# Mutations at the interface of a minibinder and an Actinomycetes core-binding domain protein

A loop tryptophan, set among glycines and basic side chains, distinguished the site addressed on the core-binding (CB) domain-containing protein from Actinomycetes. All structures and binding outcomes described here came from computation, and none from experiment.

Target sequence, possibly a single domain of the protein: MDWTRAGLTEAGFVGFVRFTALPETPVPAGAGVYVILRTNNEPPRFRHRSPAGCFKGKDPSVTDAELADAWLAHALVLYIGKAGIGSTGRRGLRKRLDEYRRHGAGEPVGHWGGRYIWQLEGSDQFLVAWKGIHGQDPESVEAELITDFVETHGARPFANRKAGRSVARRARHRAS

Starting minibinder, 76 residues: SYEAFVAYLLTLEALDDDIKDIIAELRGSPSGREFFQRLYAAFQSGDEADFAALERDYEDDPDKFRVFFAVREALA

The predicted pose of the binder on its target:
């Protein structure tokens, strides 16, 4: 698929709202996937320290070198995530995206995945888009999206840390 | 067995209801079962390298990441 706002819209993503607008937006309570987009293609400026919360006492900050190594020129999508609904139905897109917003605002809540975006200057302008999932496993849908992204861009999204088992590790650049 | 391990986790008062809700959902999926197999194996080995690998491998999964820390704290 095209990894642009138009391509995401064609794939069924909706919303495209700033994090600060989420509390007033009718985000679905059901299961789904979501993406974070930057609004321009300018070179990144990294904050020295993350404004995000210290989940379990852990400092969310990463080094400039780690941020630069993760950066993908020309990629507009910065993060791909998923939300299951939980065994009691209380944990879906609405709750997950609220957790992401709150973590970026400095609360020590558990949305550690995707935290790299908070060290980008202009992160308050990033757009959130989501796609409701019915009858499918959100994790499988997320994995398919990440695979498609890697096929398009040659690496995982900027804020998606490589898991060693669910997506093939990039090994083509050996340490010298 | 890892199934007995997961059933035991659901009985722990140290784990809050939100964490138990996540655990119950994860036990119903293949990737969640694989996560618990690895977590159980790490507790069996006691090797800090196994725990470090789990933390690294699951940091992009907010549910598994939260469960990882909650279980380690509860069983510490």
């Amino acid at each position: 698929m095209d990894w642009t706002r138009a391509g995401l819209t064609e794939a069924g993503f909706v919303g495209f709202v700033r994090f600060t607008a989420l509390p007033e937006t009718p985000v679905p309570a059901g299961a789904g996937v979501y993406v974070i987009l930057r609004t321009n293609n300018e070179p990144p400026r990294f904050r020295h320290r993350s404004p995000a919360g210290c989940f379990k006492g852990k400092d969310p900050s990463v080094t400039d070198a780690e941020l630069a190594d993760a950066w993908l020129a020309h990629a507009l999508v910065l993060y791909i995530g998923k939300a299951g609904i939980g065994s009691t139905g209380r944990r879906g897109l609405r709750k997950r995206l609220d957790e992401y917003r709150r973590h970026g605002a400095g609360e020590p809540v558990g949305h550690w995945g995707g935290r790299y975006i908070w060290q980008l200057e202009g992160s308050d302008q990033f757009l959130v888009a989501w796609k409701g999932i019915h009858g499918q496993d959100p994790e499988s849908v997320e994995a398919e999206l990440i695979t498609d992204f890697v096929e398009t861009h040659g690496a995982r999204p900027f804020a998606n840390r490589k898991a060693g088992r669910s997506v093939a590790r990039r090994a083509r650049h050996r340490a010298s | 067995s890892y199934e007995a391990f997961v059933a035991y986790l659901l009985t722990l008062e140290a784990l809050d209801d939100d964490i138990k809700d996540i655990i119950a959902e994860l036990r119903g999926s293949p990737s969640g079962r694989e996560f618990f197999q690895r977590l159980y194996a790490a507790f069996q080995s006691g090797d800090e390298a196994d725990f470090a690998a789990l933390e690294r491998d699951y940091e992009d999964d907010p549910d598994k990441f939260r469960v990882f820390f909650a279980v380690r704290e509860a069983l510490a």

In the starting model, that tryptophan, target W112, lay against F65 in binder helix 5. Binder helix 2 ran along the target loop spanning G84 to R91, and an acidic binder loop, E59 to D61, paired with target R115, R156 and K82. Each variant was made from the best design at that point, termed the baseline, and compared with it.

## S31H and F65H

Combining S31H in helix 3 with F65H in helix 5 was predicted to strengthen binding. S31 had hydrogen-bonded to target E139, whereas H31 rested against that residue and bonded to target S140. H65 retained the phenylalanine's contacts with target F55 and W112, and binder D60 gained a hydrogen bond to target N160. The longer reach of H31 may have helped, although neither mutation was tested alone. Both entered the baseline.

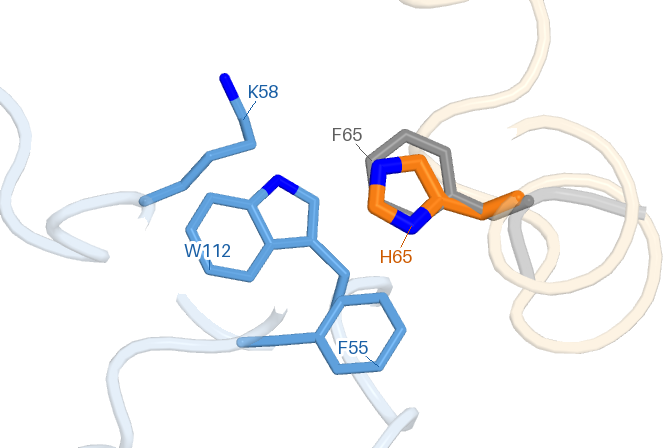
F65H beside target F55, K58 and W112, with the old side chain in gray, the new one in orange and target residues in blue. Here and below, any dashes link polar atoms that lie close in one sampled model; the discussion ignores those that don't recur across predictions.

## D21W, H31R and D60Q

The variant carrying D21W, H31R and D60Q was predicted to weaken binding greatly, and it could not be placed reliably on the target. In the baseline, binder D21 hydrogen-bonded to the backbone and side chains of target S87 and T88, while binder D60 formed a salt bridge with target R156. A bulky indole and a neutral amide probably could not replace these carboxylates; the effect of R31 remained unresolved.

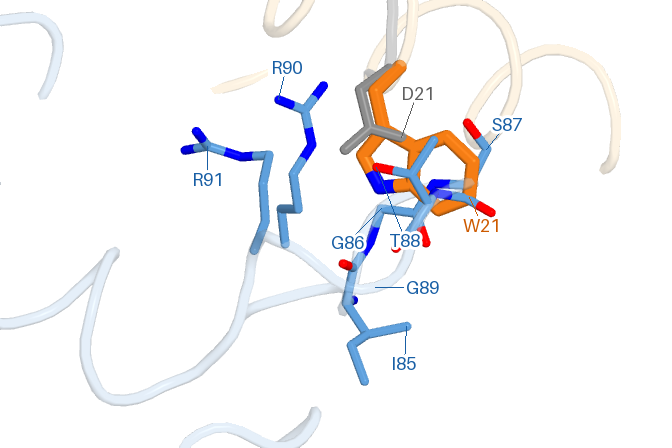
D21W laid onto the baseline pose, beside target residues I85 to R91.

## S29T and K64R

S29T in a loop and K64R in helix 5 were together predicted to weaken binding. S29 had only grazed target D137, and T29 made no lasting contact. R64 preserved the salt bridge to target E139 but brought its positive charge near target K82. Binder H31 also lost its hydrogen bond to target S140. These costs may have outweighed a new salt bridge between binder D18 and target K95.

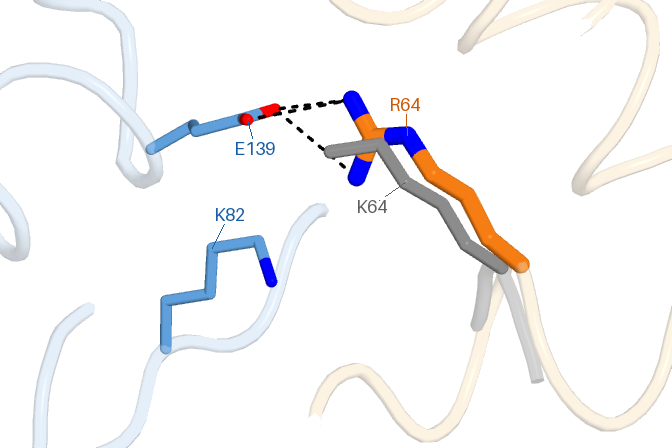
K64R with target K82 and E139.

## E25A and E55D

Weaker binding was also predicted for E25A in helix 2 with E55D in helix 4. E25 had hydrogen-bonded to the backbone of target I85 and G86, whereas alanine merely touched G86. D55 kept the salt bridge to target K58, so the missing carboxylate at position 25 seemed the likelier cause.

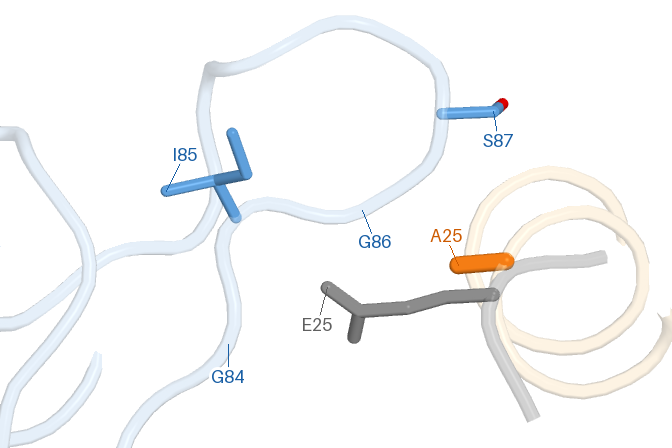
E25A beside target G84, I85, G86 and S87.

## D21L and E73Q

D21L with E73Q was predicted to weaken binding substantially. L21 lay against target R90 and made none of the aspartate's hydrogen bonds to target S87 and T88. In helix 5, neutral Q73 lost both the salt bridge and the packing with target K56. Binder E25 also lost its bond to target I85, suggesting a looser fit along helix 2.

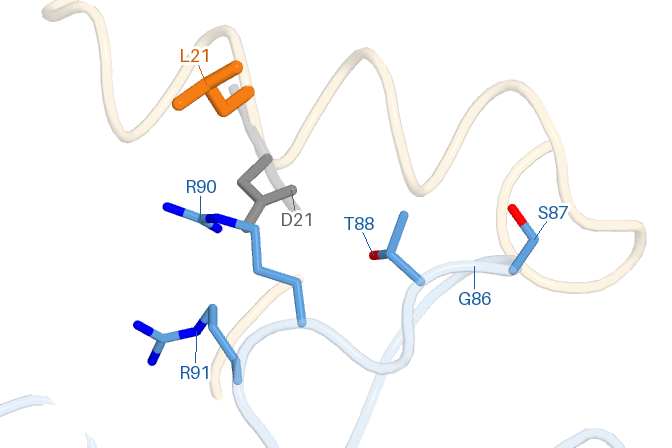
D21L near target S87, T88 and R90.

## D18E, D21H and E25F

The helix 2 mutations D18E, D21H and E25F produced a large predicted weakening of binding. E18 maintained the salt bridge to target R91, but H21 no longer engaged the target consistently. F25 covered target G84 to G86 without the glutamate's hydrogen bonds, and binder D60 lost its bonds to target Y79, R156 and N160. Nonpolar contact appeared a poor substitute for hydrogen bonding to exposed backbone.

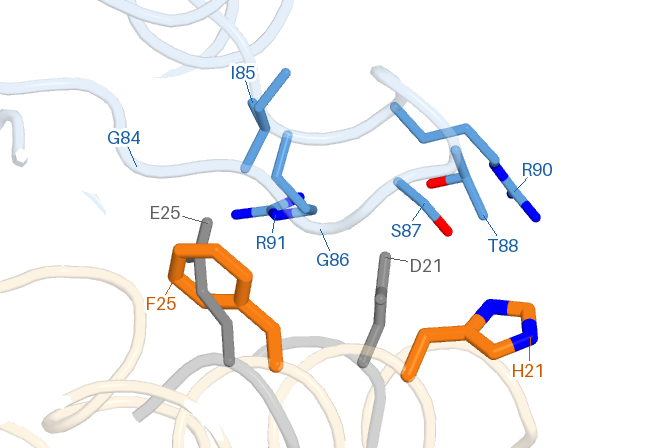
D21H and E25F along target G84 to T88, with R90 and R91.

## D63A and R66E

In helix 5, D63A and R66E were predicted to weaken binding sharply. Alanine removed the salt bridges from binder D63 to target R91 and R96. E66 paired with R91 instead, but lost the arginine's hydrogen bond to target G110 and placed a negative charge beside its former partner, target E99. Because this patch carried both charges, the reversal probably traded one repulsion for another.

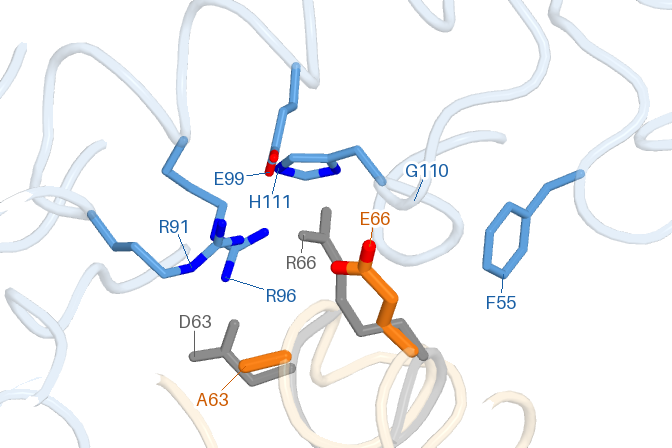
R66E and D63A among target F55, R91, R96, E99 and G110.

## D60L and K64L

Introducing D60L and K64L was predicted to weaken binding severely, leaving no dependable model of the complex. Binder D60 had bonded to target Y79, R156 and N160, and binder K64 had paired with target E139. Leucine side chains offer neither charge nor hydrogen bonds, which plausibly left these polar partners unsatisfied.

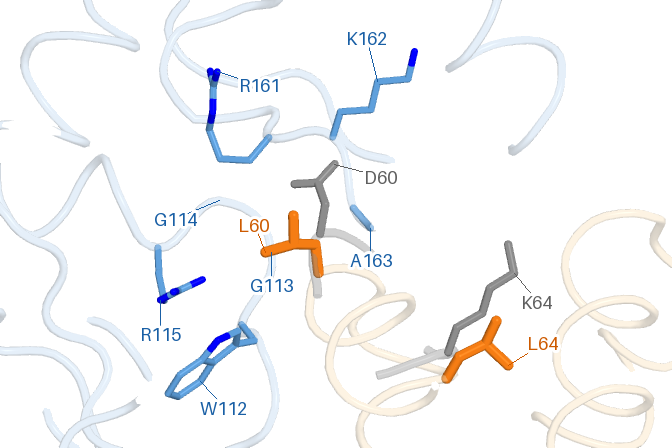
D60L and K64L with target W112 to R115 and R161 to A163.

## R66M and F69A

The helix 5 pair R66M and F69A was predicted to strengthen binding. M66 stayed against target F55 and G110, giving up the salt bridge to target E99 and the hydrogen bond to G110 but removing a positive charge near target R91. F69 had contacted target K56 and K58, while the smaller A69 met F55 and K56. Binder D18 gained a salt bridge to target K95. Neutral packing and reduced bulk may both have contributed, and the pair was carried forward.

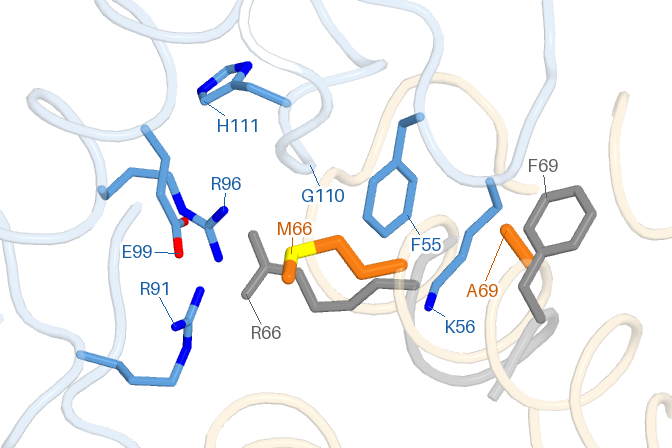
R66M and F69A with target F55, K56, R91, E99 and G110.

## K64R and H65F

K64R, combined with the reversion H65F, was predicted to weaken binding. R64 again paired with target E139 while approaching target K82. F65 touched target F55 and K58 in addition to W112, the histidine's partner, so broader packing did not ensure a better result. Farther away, binder D21 lost its main-chain bond to the backbone of target S87.

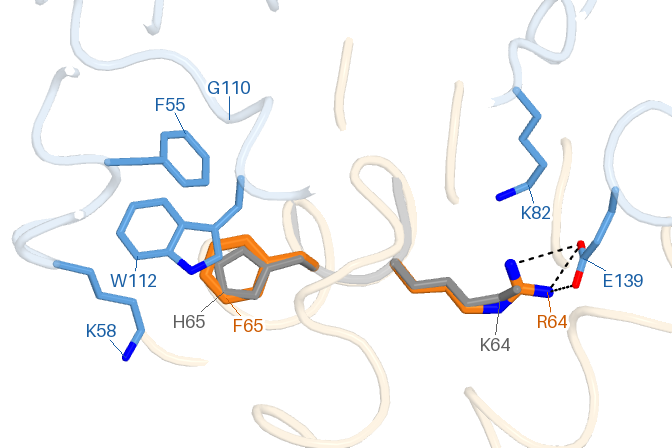
H65F and K64R with target F55, K58, K82, W112 and E139.

## D21H, E59R and D60S

Much weaker binding was predicted for D21H, E59R and D60S, and the bound arrangement was uncertain. In the baseline, these acidic binder residues engaged target S87 and T88, R115, and R156, respectively. Arginine at 59 would be expected to repel R115, and serine at 60 cannot form a salt bridge, but the individual effects could not be separated.

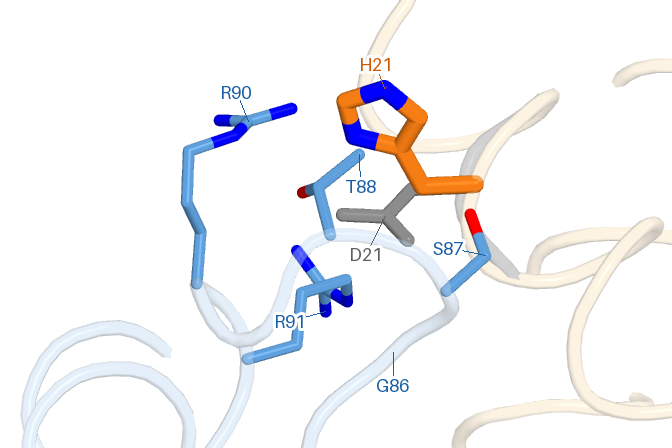
D21H superimposed on the baseline pose, near target S87, T88, R90 and R91.

## E3R, D57E and E73D

E3R, D57E and E73D left predicted binding essentially unchanged. Binder position 3, in helix 1, had no persistent contact before or after, and position 57, in helix 4, stayed at the fringe of the interface. The shorter D73 still lay against target K56 but lost the salt bridge. The baseline was retained.

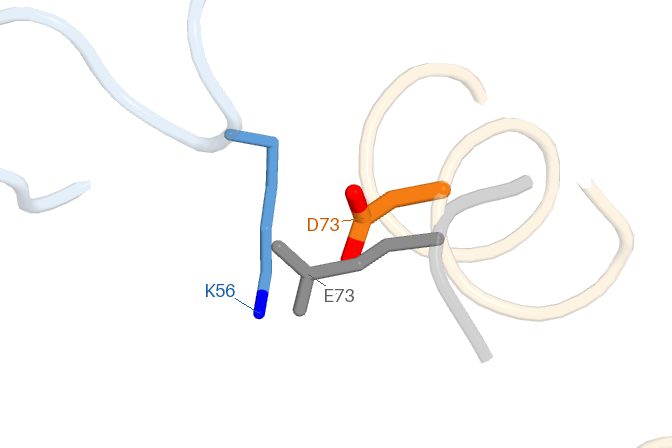
E73D beside target K56.

## E25D, H31S and D57E

Together, E25D, H31S and D57E were predicted to weaken binding. D25 hydrogen-bonded to target S87 instead of the backbone of I85 and G86, while binder D21 lost some of its own bonds to S87. The shorter acid may therefore have competed with its neighbor. S31 resumed its hydrogen bond to target E139, and E57 remained peripheral.

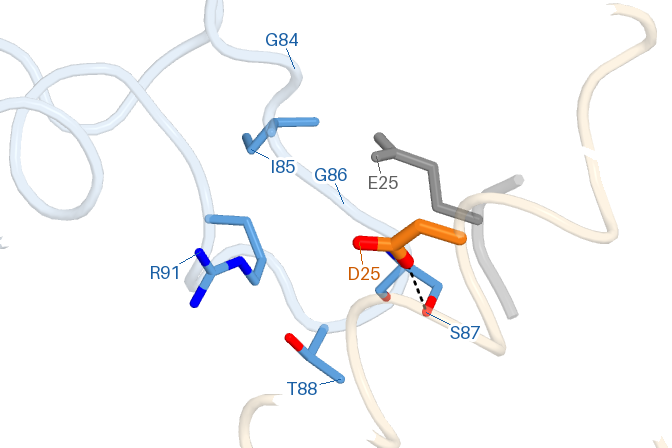
E25D alongside target G84 to T88 and R91.

## E55K, E59D and K64G

The combination of E55K, E59D and K64G was predicted to weaken binding greatly and yielded no trustworthy placement. The original side chains had formed salt bridges with target K58, R115 and E139, respectively. Reversing the first charge, shortening the reach of the second and removing the third probably eroded the electrostatic match. Glycine may also have destabilized helix 5.

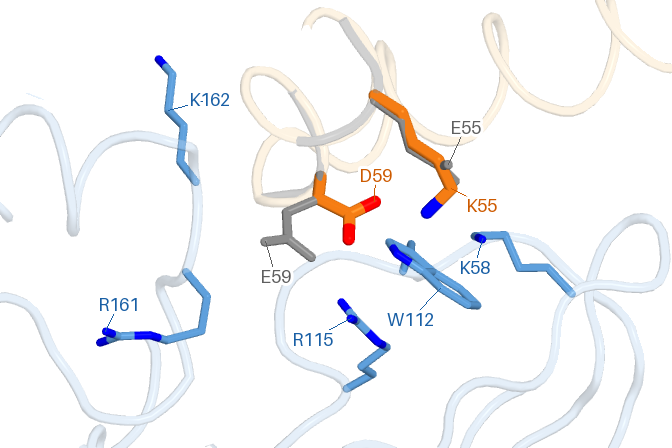
E59D and E55K overlaid on the baseline pose, with target K58, W112, R115 and R161.

## A24G, K64R and E73D

The variant with A24G, K64R and E73D was predicted to strengthen binding, and it became the baseline. Contacts at the mutated positions changed little: G24 in helix 2 still skimmed target S87, D73 kept the salt bridge to target K56, and R64 paired with target E139, now close to K82. Binder E25 and P62 gained packing with target G84 and G113, respectively, while binder D63 lost its bridge to target R91. These contacts did not clearly explain the gain, and no variant isolated A24G.

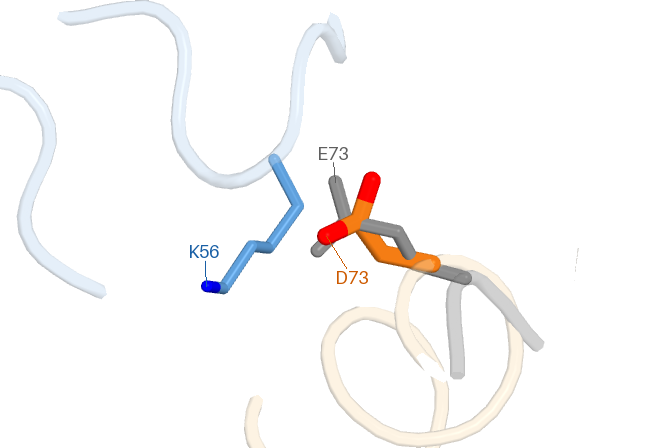
E73D next to target K56.

## D61Q and R64L

D61Q and R64L were predicted to weaken binding drastically, with no reliable bound structure. Binder D61 and R64 had formed complementary salt bridges with target K82 and E139. Neutralizing both presumably deprived these target charges of their partners.

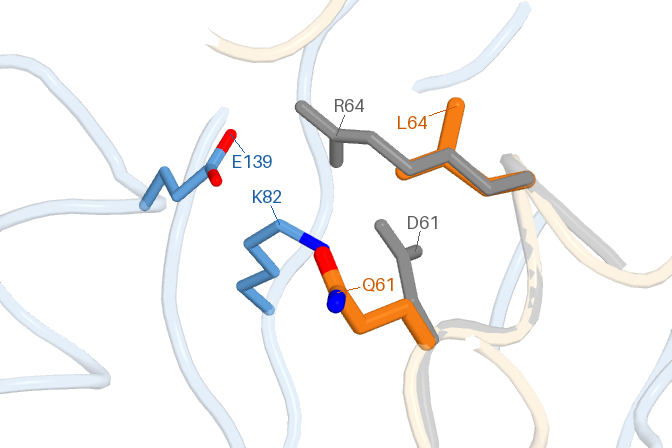
D61Q and R64L placed on the baseline pose, with target K82 and E139.

## D21H and D73W

A large weakening of binding was predicted for D21H with D73W. H21 leaned on target R90 and R91 but lacked the aspartate's hydrogen bonds to target S87 and T88 and its salt bridge to R90. W73 contacted target K56 and G57 with no charge to pair with the lysine. Binder D18 also lost its bridge to R91. Ring packing apparently failed to compensate for the lost polar interactions.

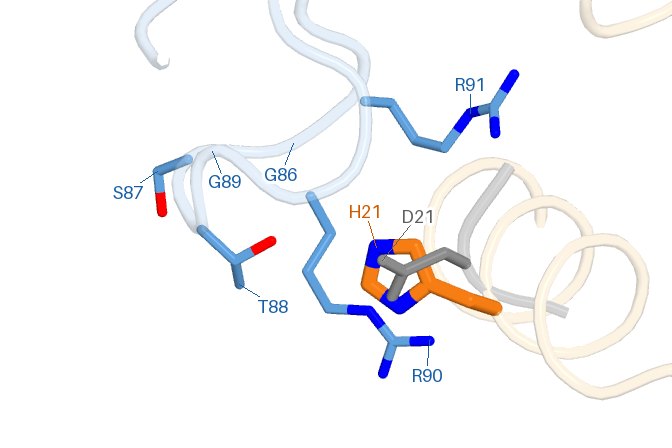
D21H beside target residues G86 to R91.

## I22W and A69Q

I22W in helix 2 and A69Q in helix 5 were predicted to weaken binding markedly. W22 contacted target R91 as isoleucine had, and Q69 kept target F55 but lost K56. In the binder loop, E59 and D60 lost main-chain hydrogen bonds to target G113 and Y79, respectively. The larger side chains may thus have shifted how the binder sat.

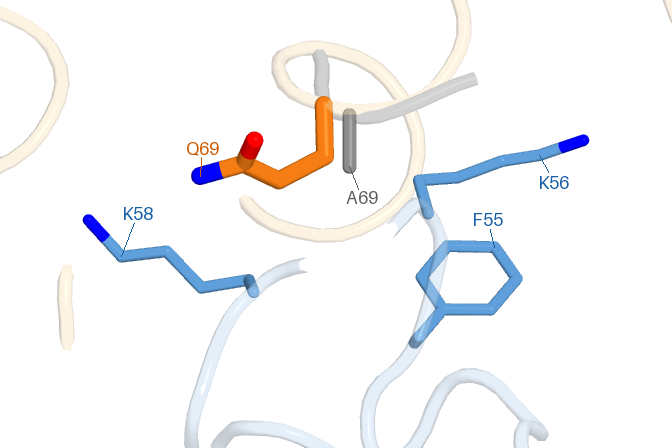
A69Q with target F55, K56 and K58.

## The final design and the preferences of the target

The best design overall carried A24G, S31H, K64R, F65H, R66M, F69A and E73D. It was predicted to bind far more strongly than the starting minibinder, and its interface was modelled with confidence.

Final sequence: SYEAFVAYLLTLEALDDDIKDIIGELRGSPHGREFFQRLYAAFQSGDEADFAALERDYEDDPDRHMVFAAVRDALA

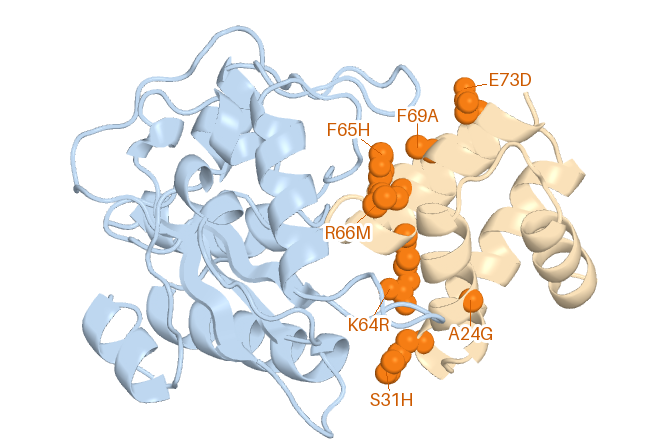
The final complex, with the target in pale blue, the binder in pale orange and side chains that differ from the start as orange spheres.

Because mutations were always combined, preferences at single positions remained inferences. On binder helix 2, the predictions favored aspartate at 21 to hydrogen-bond with target S87 and T88, and the longer glutamate at 25 to reach the backbone of target I85 and G86. They also favored an acidic binder loop, with E59, D60 and D61 facing target R115, R156 and K82. Every variant that replaced D21 or one of these loop residues was predicted to bind much more weakly.

Further charge pairs in the favored design placed binder acids at 18, 55, 63 and 73 against target R91 and K95, K58, R96 and K56, respectively. Position 64 supplied a positive charge for target E139, with no consistent advantage for arginine over lysine. Around target F55, K56 and W112, the predictions favored modest, largely uncharged side chains: histidine at 65, methionine at 66 and alanine at 69. Histidine was also preferred at 31, beside target E139. The predictions argued against replacing the central carboxylates with hydrophobic or aromatic groups, neutralizing or reversing several paired charges at once, and adding bulk at binder positions 22 and 69 together.